Designing a nanobody against a Brevundimonas RelE/ParE family toxin

The target is a RelE/ParE family toxin, or possibly one domain of it, from a type II toxin-antitoxin system in an unclassified Brevundimonas.

Target sequence: MAKLRVSRAARADMRGLFRQSVEMFGLRQADAYVASLQDTLDLIATYPKSNRERDDTAPPVRVHPHRAHVIVYALNDQGVLVLRI

Starting nanobody: DVQLVESGGGLVHPGGSLRLSCAASGRLSSRSAVGWFRQAPGKDREFVAAIGWKDNIIYYADSVQGRFTISRDNDKNSVYLQMNSLKPEDTAVYYCAATSNVAGVEDPNYYDYWGRGTQVTVSS

Predicted starting complex, target first:
């Protein structure tokens, strides 16, 4: 199972999405969204190669959909790094 | 309720290493993260690192990436912070803390449980 790290930028993305969800839908739904995101990140950590590397970026990234957003990550010999959400 | 107890602080020369431990008692949810903040005199508490209580999701502050490694031992209900290549600017009181909301993993206000802290001093 690959280690998964969440970058500073991706942490800011998570925080923004949570705050937006609280505002729009309330705390219960925002908590459920974060829990759902955690499950998706755990899936990526388990199967990091299931999404193809894109050849139009430098360095190359992989993309995994989650709800109305995408998770952008890189995979290298140190594991998964989530770059943006 | 959850209690967090830090250990492993001390005095070390620049370039040295220390390992901090945080023992958790009580029940943390599968959605929780346990992590470390540090506070140097005259500064705000600063996020250092966190790890999910049940998953393999890890969070590092940029300033410690590559030098510090966070890990978890579920059998001992403990989280560890291995600190290598220590610098004088790492000098601080280190606090173990737990949050049930990883959207705020770097924000101290999202953490419901805090340890009492352990001093780390990096000096010649």
């Amino acid at each position: 199972m690959a280690k998964l790290r969440v970058s500073r930028a991706a942490r800011a993305d998570m925080r923004g999405l949570f705050r937006q969800s609280v505002e729009m839908f309330g705390l219960r739904q925002a908590d459920a969204y974060v829990a759902s995101l955690q499950d998706t990140l755990d899936l990526i950590a388990t199967y990091p190669k299931s999404n193809r590397e894109r050849d139009d970026t430098a360095p190359p990234v992989r993309v995994h959909p989650h709800r109305a957003h995408v998770i952008v990550y890189a995979l290298n010999d140190q594991g998964v790094l989530v770059l943006r959400i | 309720d959850v209690q967090l107890v830090e250990s492993g602080g001390g005095l070390v020369h620049p370039g040295g290493s220390l390992r901090l431990s945080c023992a958790a008692s009580g029940r943390l949810s599968s959605r929780s993260a346990v992590g470390w903040f540090r506070q140097a005199p005259g500064k705000d508490r600063e996020f250092v690192a966190a790890i999910g209580w049940k998953d393999n999701i890890i969070y590092y502050a940029d300033s410690v990436q590559g030098r510090f490694t966070i890990s978890r031992d579920n059998d001992k209900n403990s989280v560890y912070l291995q600190m290598n290549s220590l610098k004088p600017e790492d000098t601080a009181v280190y606090y173990c803390a737990a949050t049930s909301n990883v959207a705020g993993v770097e924000d101290p206000n999202y953490y419901d449980y805090w340890g009492r802290g352990t001093q780390v001093t990096v000096s010649s």

The site spans the target's N-terminal strand (L4 to V6), an arginine-rich helical stretch (R8 to R19) and a more acidic one (D31 to D42). Numbering is sequential along each chain, not an antibody scheme, and mutations are always in the nanobody. All structures and binding effects here are computed, not measured. Each design is built on and compared with the current lead, initially the starting nanobody.

1. R31N with N101L is predicted to impair binding severely. In the lead, CDR1's R31 forms a salt bridge with target D39, and CDR3's N101 rests on target F18. The mutant has no reliable pose, so neither change can be singled out.

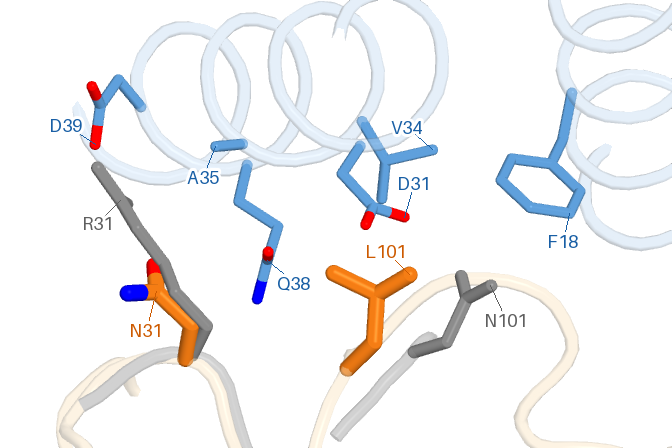
R31N and N101L overlaid on the lead's pose near target F18, Q38 and D39, with old side chains gray, new ones orange and target residues blue. Each close-up shows one of several predicted models, with close polar atoms joined by dashes; the text follows the consensus of the predictions, so the two can differ.

2. With I57Y, predicted affinity falls sharply. This CDR2 isoleucine sits against target L4 and L41, a hydrophobic patch between strand and helix. No convincing complex emerges, perhaps because a tyrosine ring needs too much room.

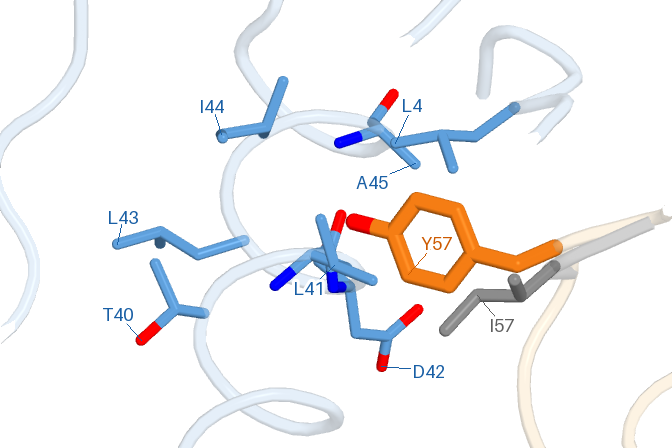
I57Y overlaid on the lead's pose near target L4 and L41.

3. R31W, I58M and V105L together are predicted to bind far worse. Besides replacing R31, they alter I58, whose backbone pairs with the target strand, and V105, which only grazes target R11. With the pose uncertain, the cause is unclear.

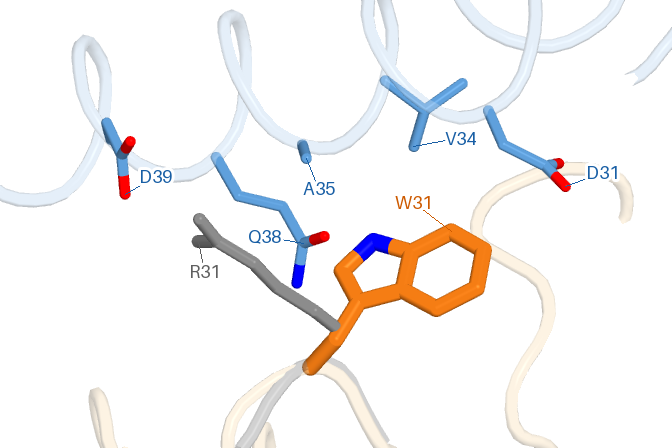
R31W overlaid on the lead's pose near target A35, Q38 and D39.

4. I57V underperforms heavily in silico. Valine offers target L4 and L41 one less carbon, but no dependable pose is found, and the contacts do not explain so large an effect.

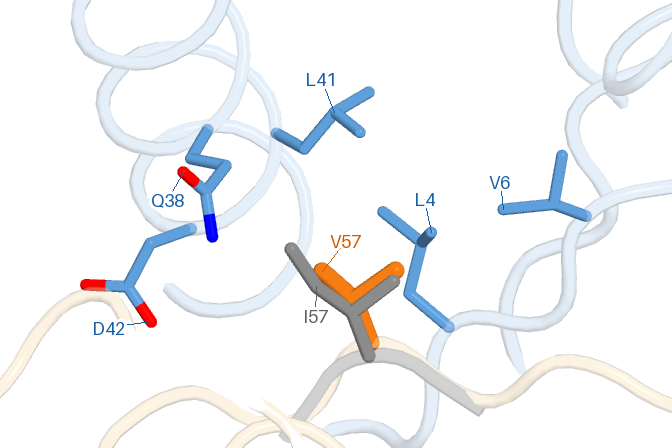
I57V with target L4, V6 and L41.

5. G104F is predicted to improve binding. The CDR3 glycine has no consistent contact, whereas phenylalanine lies against target R15, F18 and R19, although the nanobody's Y110 leaves F18. The ring probably helps by covering an aromatic neighbor and the nonpolar stems of two arginines. This becomes the current lead.

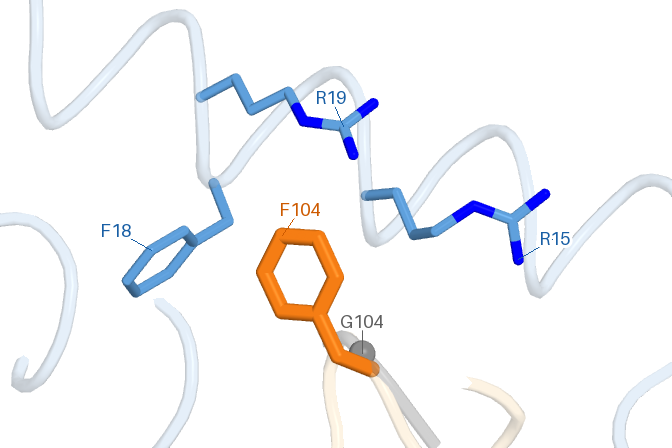
G104F with target R15, F18 and R19.

6. Predicted binding is greatly reduced by D55E, I58N and N101S. The original residues skim target Q38 and D42, lie across K3 and R5, and touch F18, respectively. Losing nonpolar packing at 58 could matter, but there is no trustworthy pose to check.

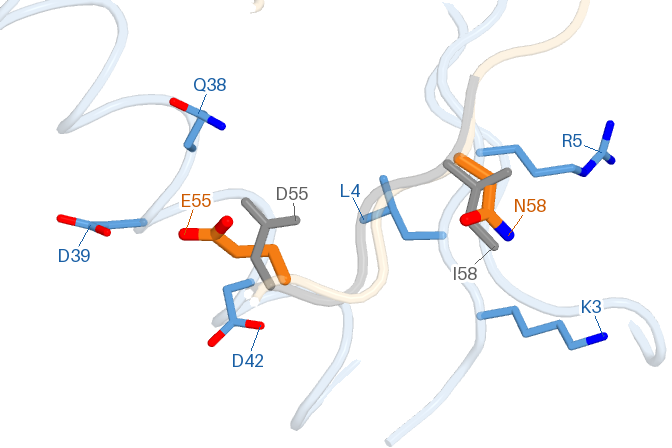
I58N and D55E with target K3, R5, Q38 and D42.

7. R31W alone is predicted to bind much worse. Tryptophan keeps the packing on target A35 and Q38 and the backbone hydrogen bond to Q38, but loses the D39 salt bridge and a hydrogen bond to A35's backbone. A bulky ring seems a poor substitute for polar contacts on this helix.

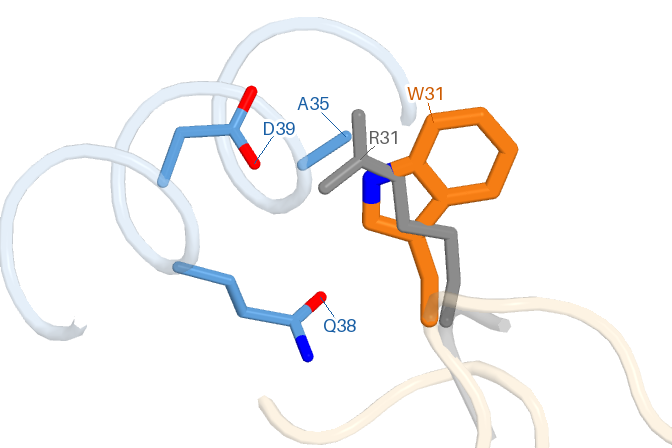
R31W with target A35, Q38 and D39.

8. For D55S with I57W, predicted affinity drops steeply, leaving no credible pose. D55 contributes little contact, while I57 nestles among target L4, Q38 and L41. Crowding by tryptophan would echo the tyrosine result, though the serine may contribute.

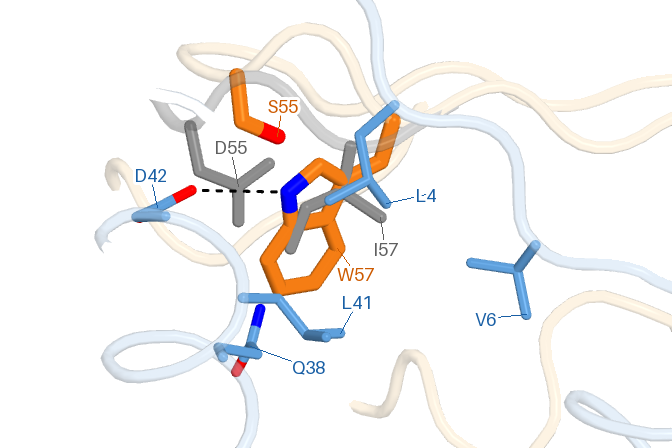
I57W and D55S with target L4, Q38, L41 and D42.

9. V102T is predicted to impair binding. In CDR3, valine's packing against target Q38 gives way to a hydrogen bond from the similarly shaped threonine. That bond may not repay the cost of taking a hydroxyl out of water.

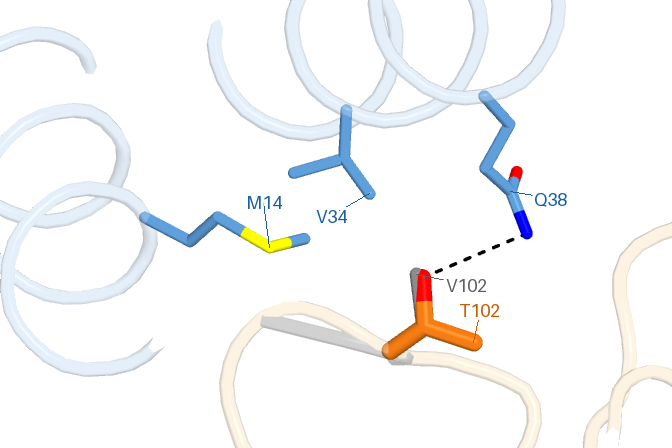
V102T with target M14, V34 and Q38.

10. D55H with I58L outperforms the lead in silico. Histidine packs against target Q38 and D42, which aspartate hardly reaches, and removes a negative charge beside an acidic surface. Leucine preserves the backbone pairing with target L4 and V6 and adds L4 to its packing on K3 and R5. Either could explain the gain, which comes despite the nanobody losing R31's salt bridge and N56's backbone bond to target L4. Both carry forward.

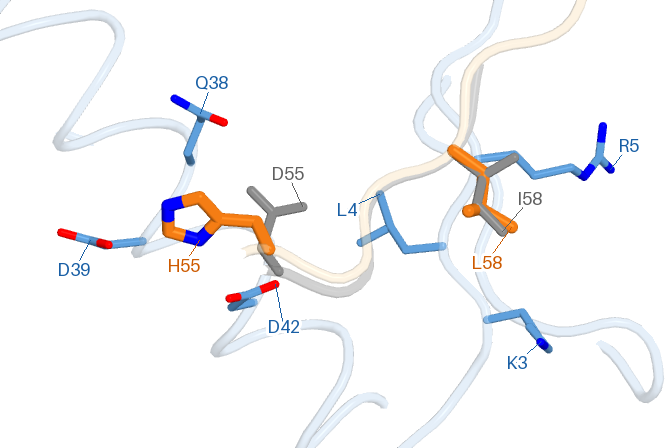
I58L and D55H with target L4, R5, Q38 and D42.

11. E106W is predicted to impair binding drastically. The CDR3 glutamate bridges to target R11 and R15, and the mutant yields no reliable pose. A large neutral ring presumably cannot replace that charge pairing.

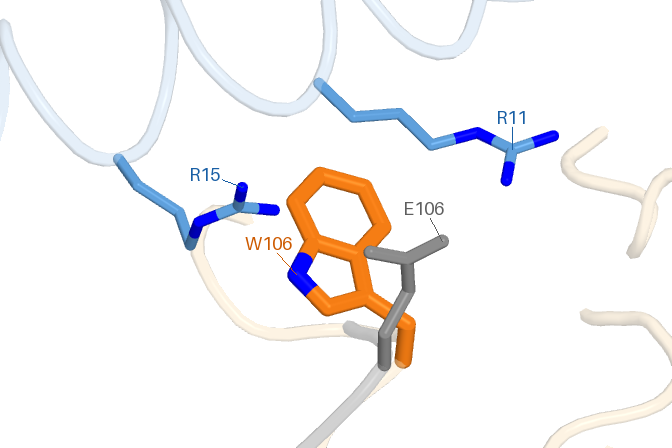
E106W with target R11 and R15.

12. Predicted binding is reduced with H55D, N56D and L58I. The two reversions give up close packing on target Q38, D42, K3 and L4, while D56 loses asparagine's contacts with target M1 and D42. R31 regains its salt bridge, apparently too little to offset a looser, more acidic CDR2.

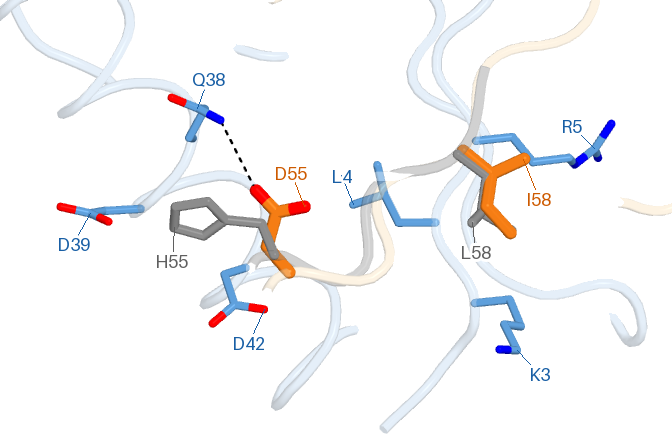
L58I and H55D with target K3, L4, Q38 and D42.

13. L58H with Y59F is predicted to bind worse. Histidine keeps the strand pairing and adds a hydrogen bond to target L4's backbone, but no longer packs on K3 or L4. Phenylalanine touches target V6 and R11 just as tyrosine does. That points tentatively to position 58, though the nanobody's R31 and A103 also lose contacts.

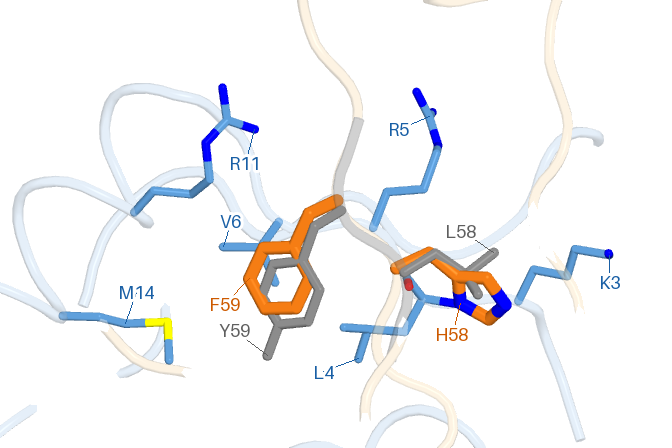
L58H and Y59F with target K3, L4, V6 and R11.

14. With R31N, N101D and E106D, predicted affinity rises. R31 by now makes only a backbone bond to target Q38. N31 hydrogen-bonds to Q38 and the backbone of target D31 and A35, and packs on V34 and A35. D106 keeps both salt bridges. D101 leaves target F18 and sits near the like-charged target D31, while the nanobody's S30 gains a bond to Q38 and V102 loses its contact there. The snug asparagine is a plausible contributor, but it is not isolated, and it also appears in design 1. All three enter the current lead.

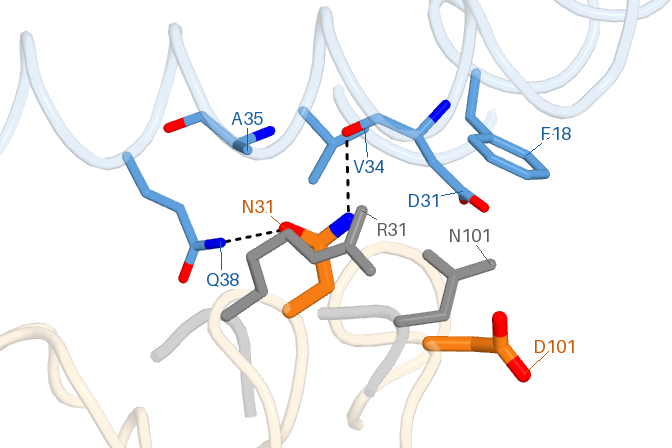
R31N and N101D with target F18, D31, A35 and Q38.

15. S30A, A103R and D106V underperform by a wide margin in silico, with no dependable pose. S30 binds target Q38 through its backbone, which alanine could also do. Likelier causes are a long arginine where A103 meets target F18, and the loss of the acid facing target R11 and R15.

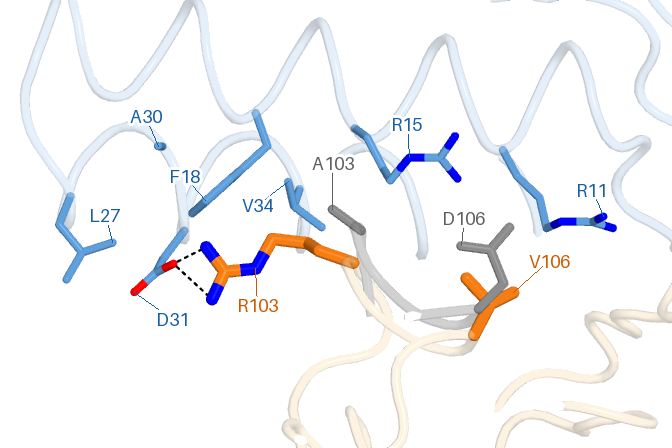
A103R and D106V with target R11, R15 and F18.

16. Predicted binding is essentially unchanged by S30G with I57V. Glycine keeps the backbone bond to target Q38, and valine still packs on target L4 and L41, though not Q38. Given design 4, tolerance for valine seems to depend on the surrounding sequence. The current lead stays.

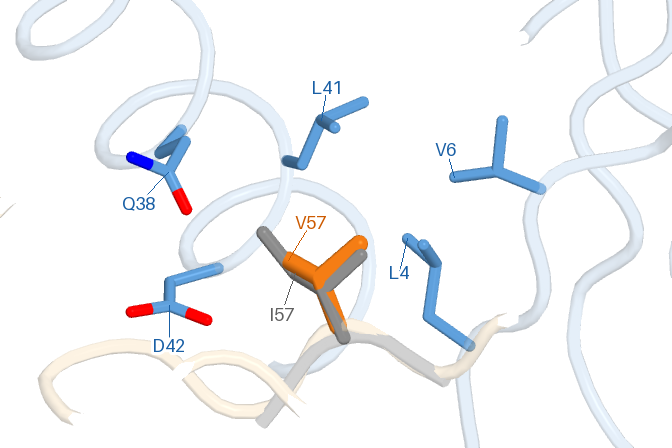
I57V with target L4, Q38 and L41.

17. N31R with D106E is predicted to bind worse. Arginine forms a salt bridge with target D31 but gives up asparagine's hydrogen bonds and its packing on target V34 and A35, and the nanobody's S30 loses its bond to Q38. Glutamate makes the same contacts as aspartate, so position 31 is the likelier cause.

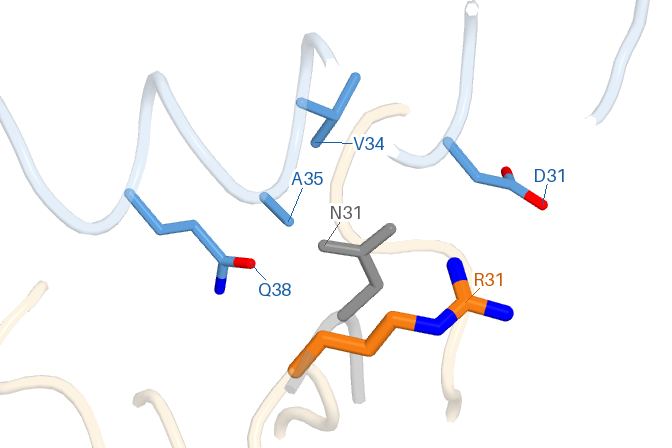
N31R with target D31, V34, A35 and Q38.

The best overall is design 14, carrying R31N, D55H, I58L, N101D, G104F and E106D. It has a confidently modelled interface and is predicted to bind far better than the starting nanobody.

Final sequence: DVQLVESGGGLVHPGGSLRLSCAASGRLSSNSAVGWFRQAPGKDREFVAAIGWKHNILYYADSVQGRFTISRDNDKNSVYLQMNSLKPEDTAVYYCAATSDVAFVDDPNYYDYWGRGTQVTVSS

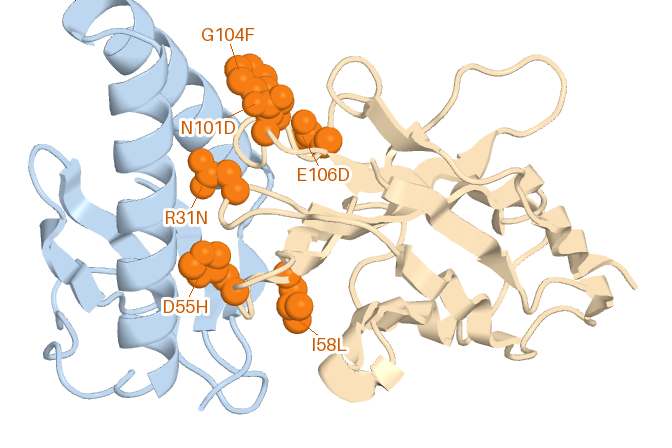
The final complex, with the target pale blue, the nanobody pale orange and side chains that differ from the start as orange spheres.

So what does this target want? Along its strand, the predictions favor backbone pairing from nanobody position 58, with leucine there and a compact aliphatic residue, most reliably isoleucine, at 57. Nanobody Y59, Y60, D62 and Q65 extend the interface over target R5, V6, R8 and R11. Against the acidic helix, they favor asparagine at 31 and histidine at 55, although these, like L58, arrive alongside other mutations. Against the basic helix, they favor phenylalanine at 104, the clearest single gain, and an acid of either length at 106.

The predictions argue against large aromatics at 31, 57 and 106, threonine at 102 and, less certainly, polar residues at 58 or extra acids in CDR2. A new hydrogen bond or salt bridge that comes at the expense of close packing tends to lower predicted affinity here.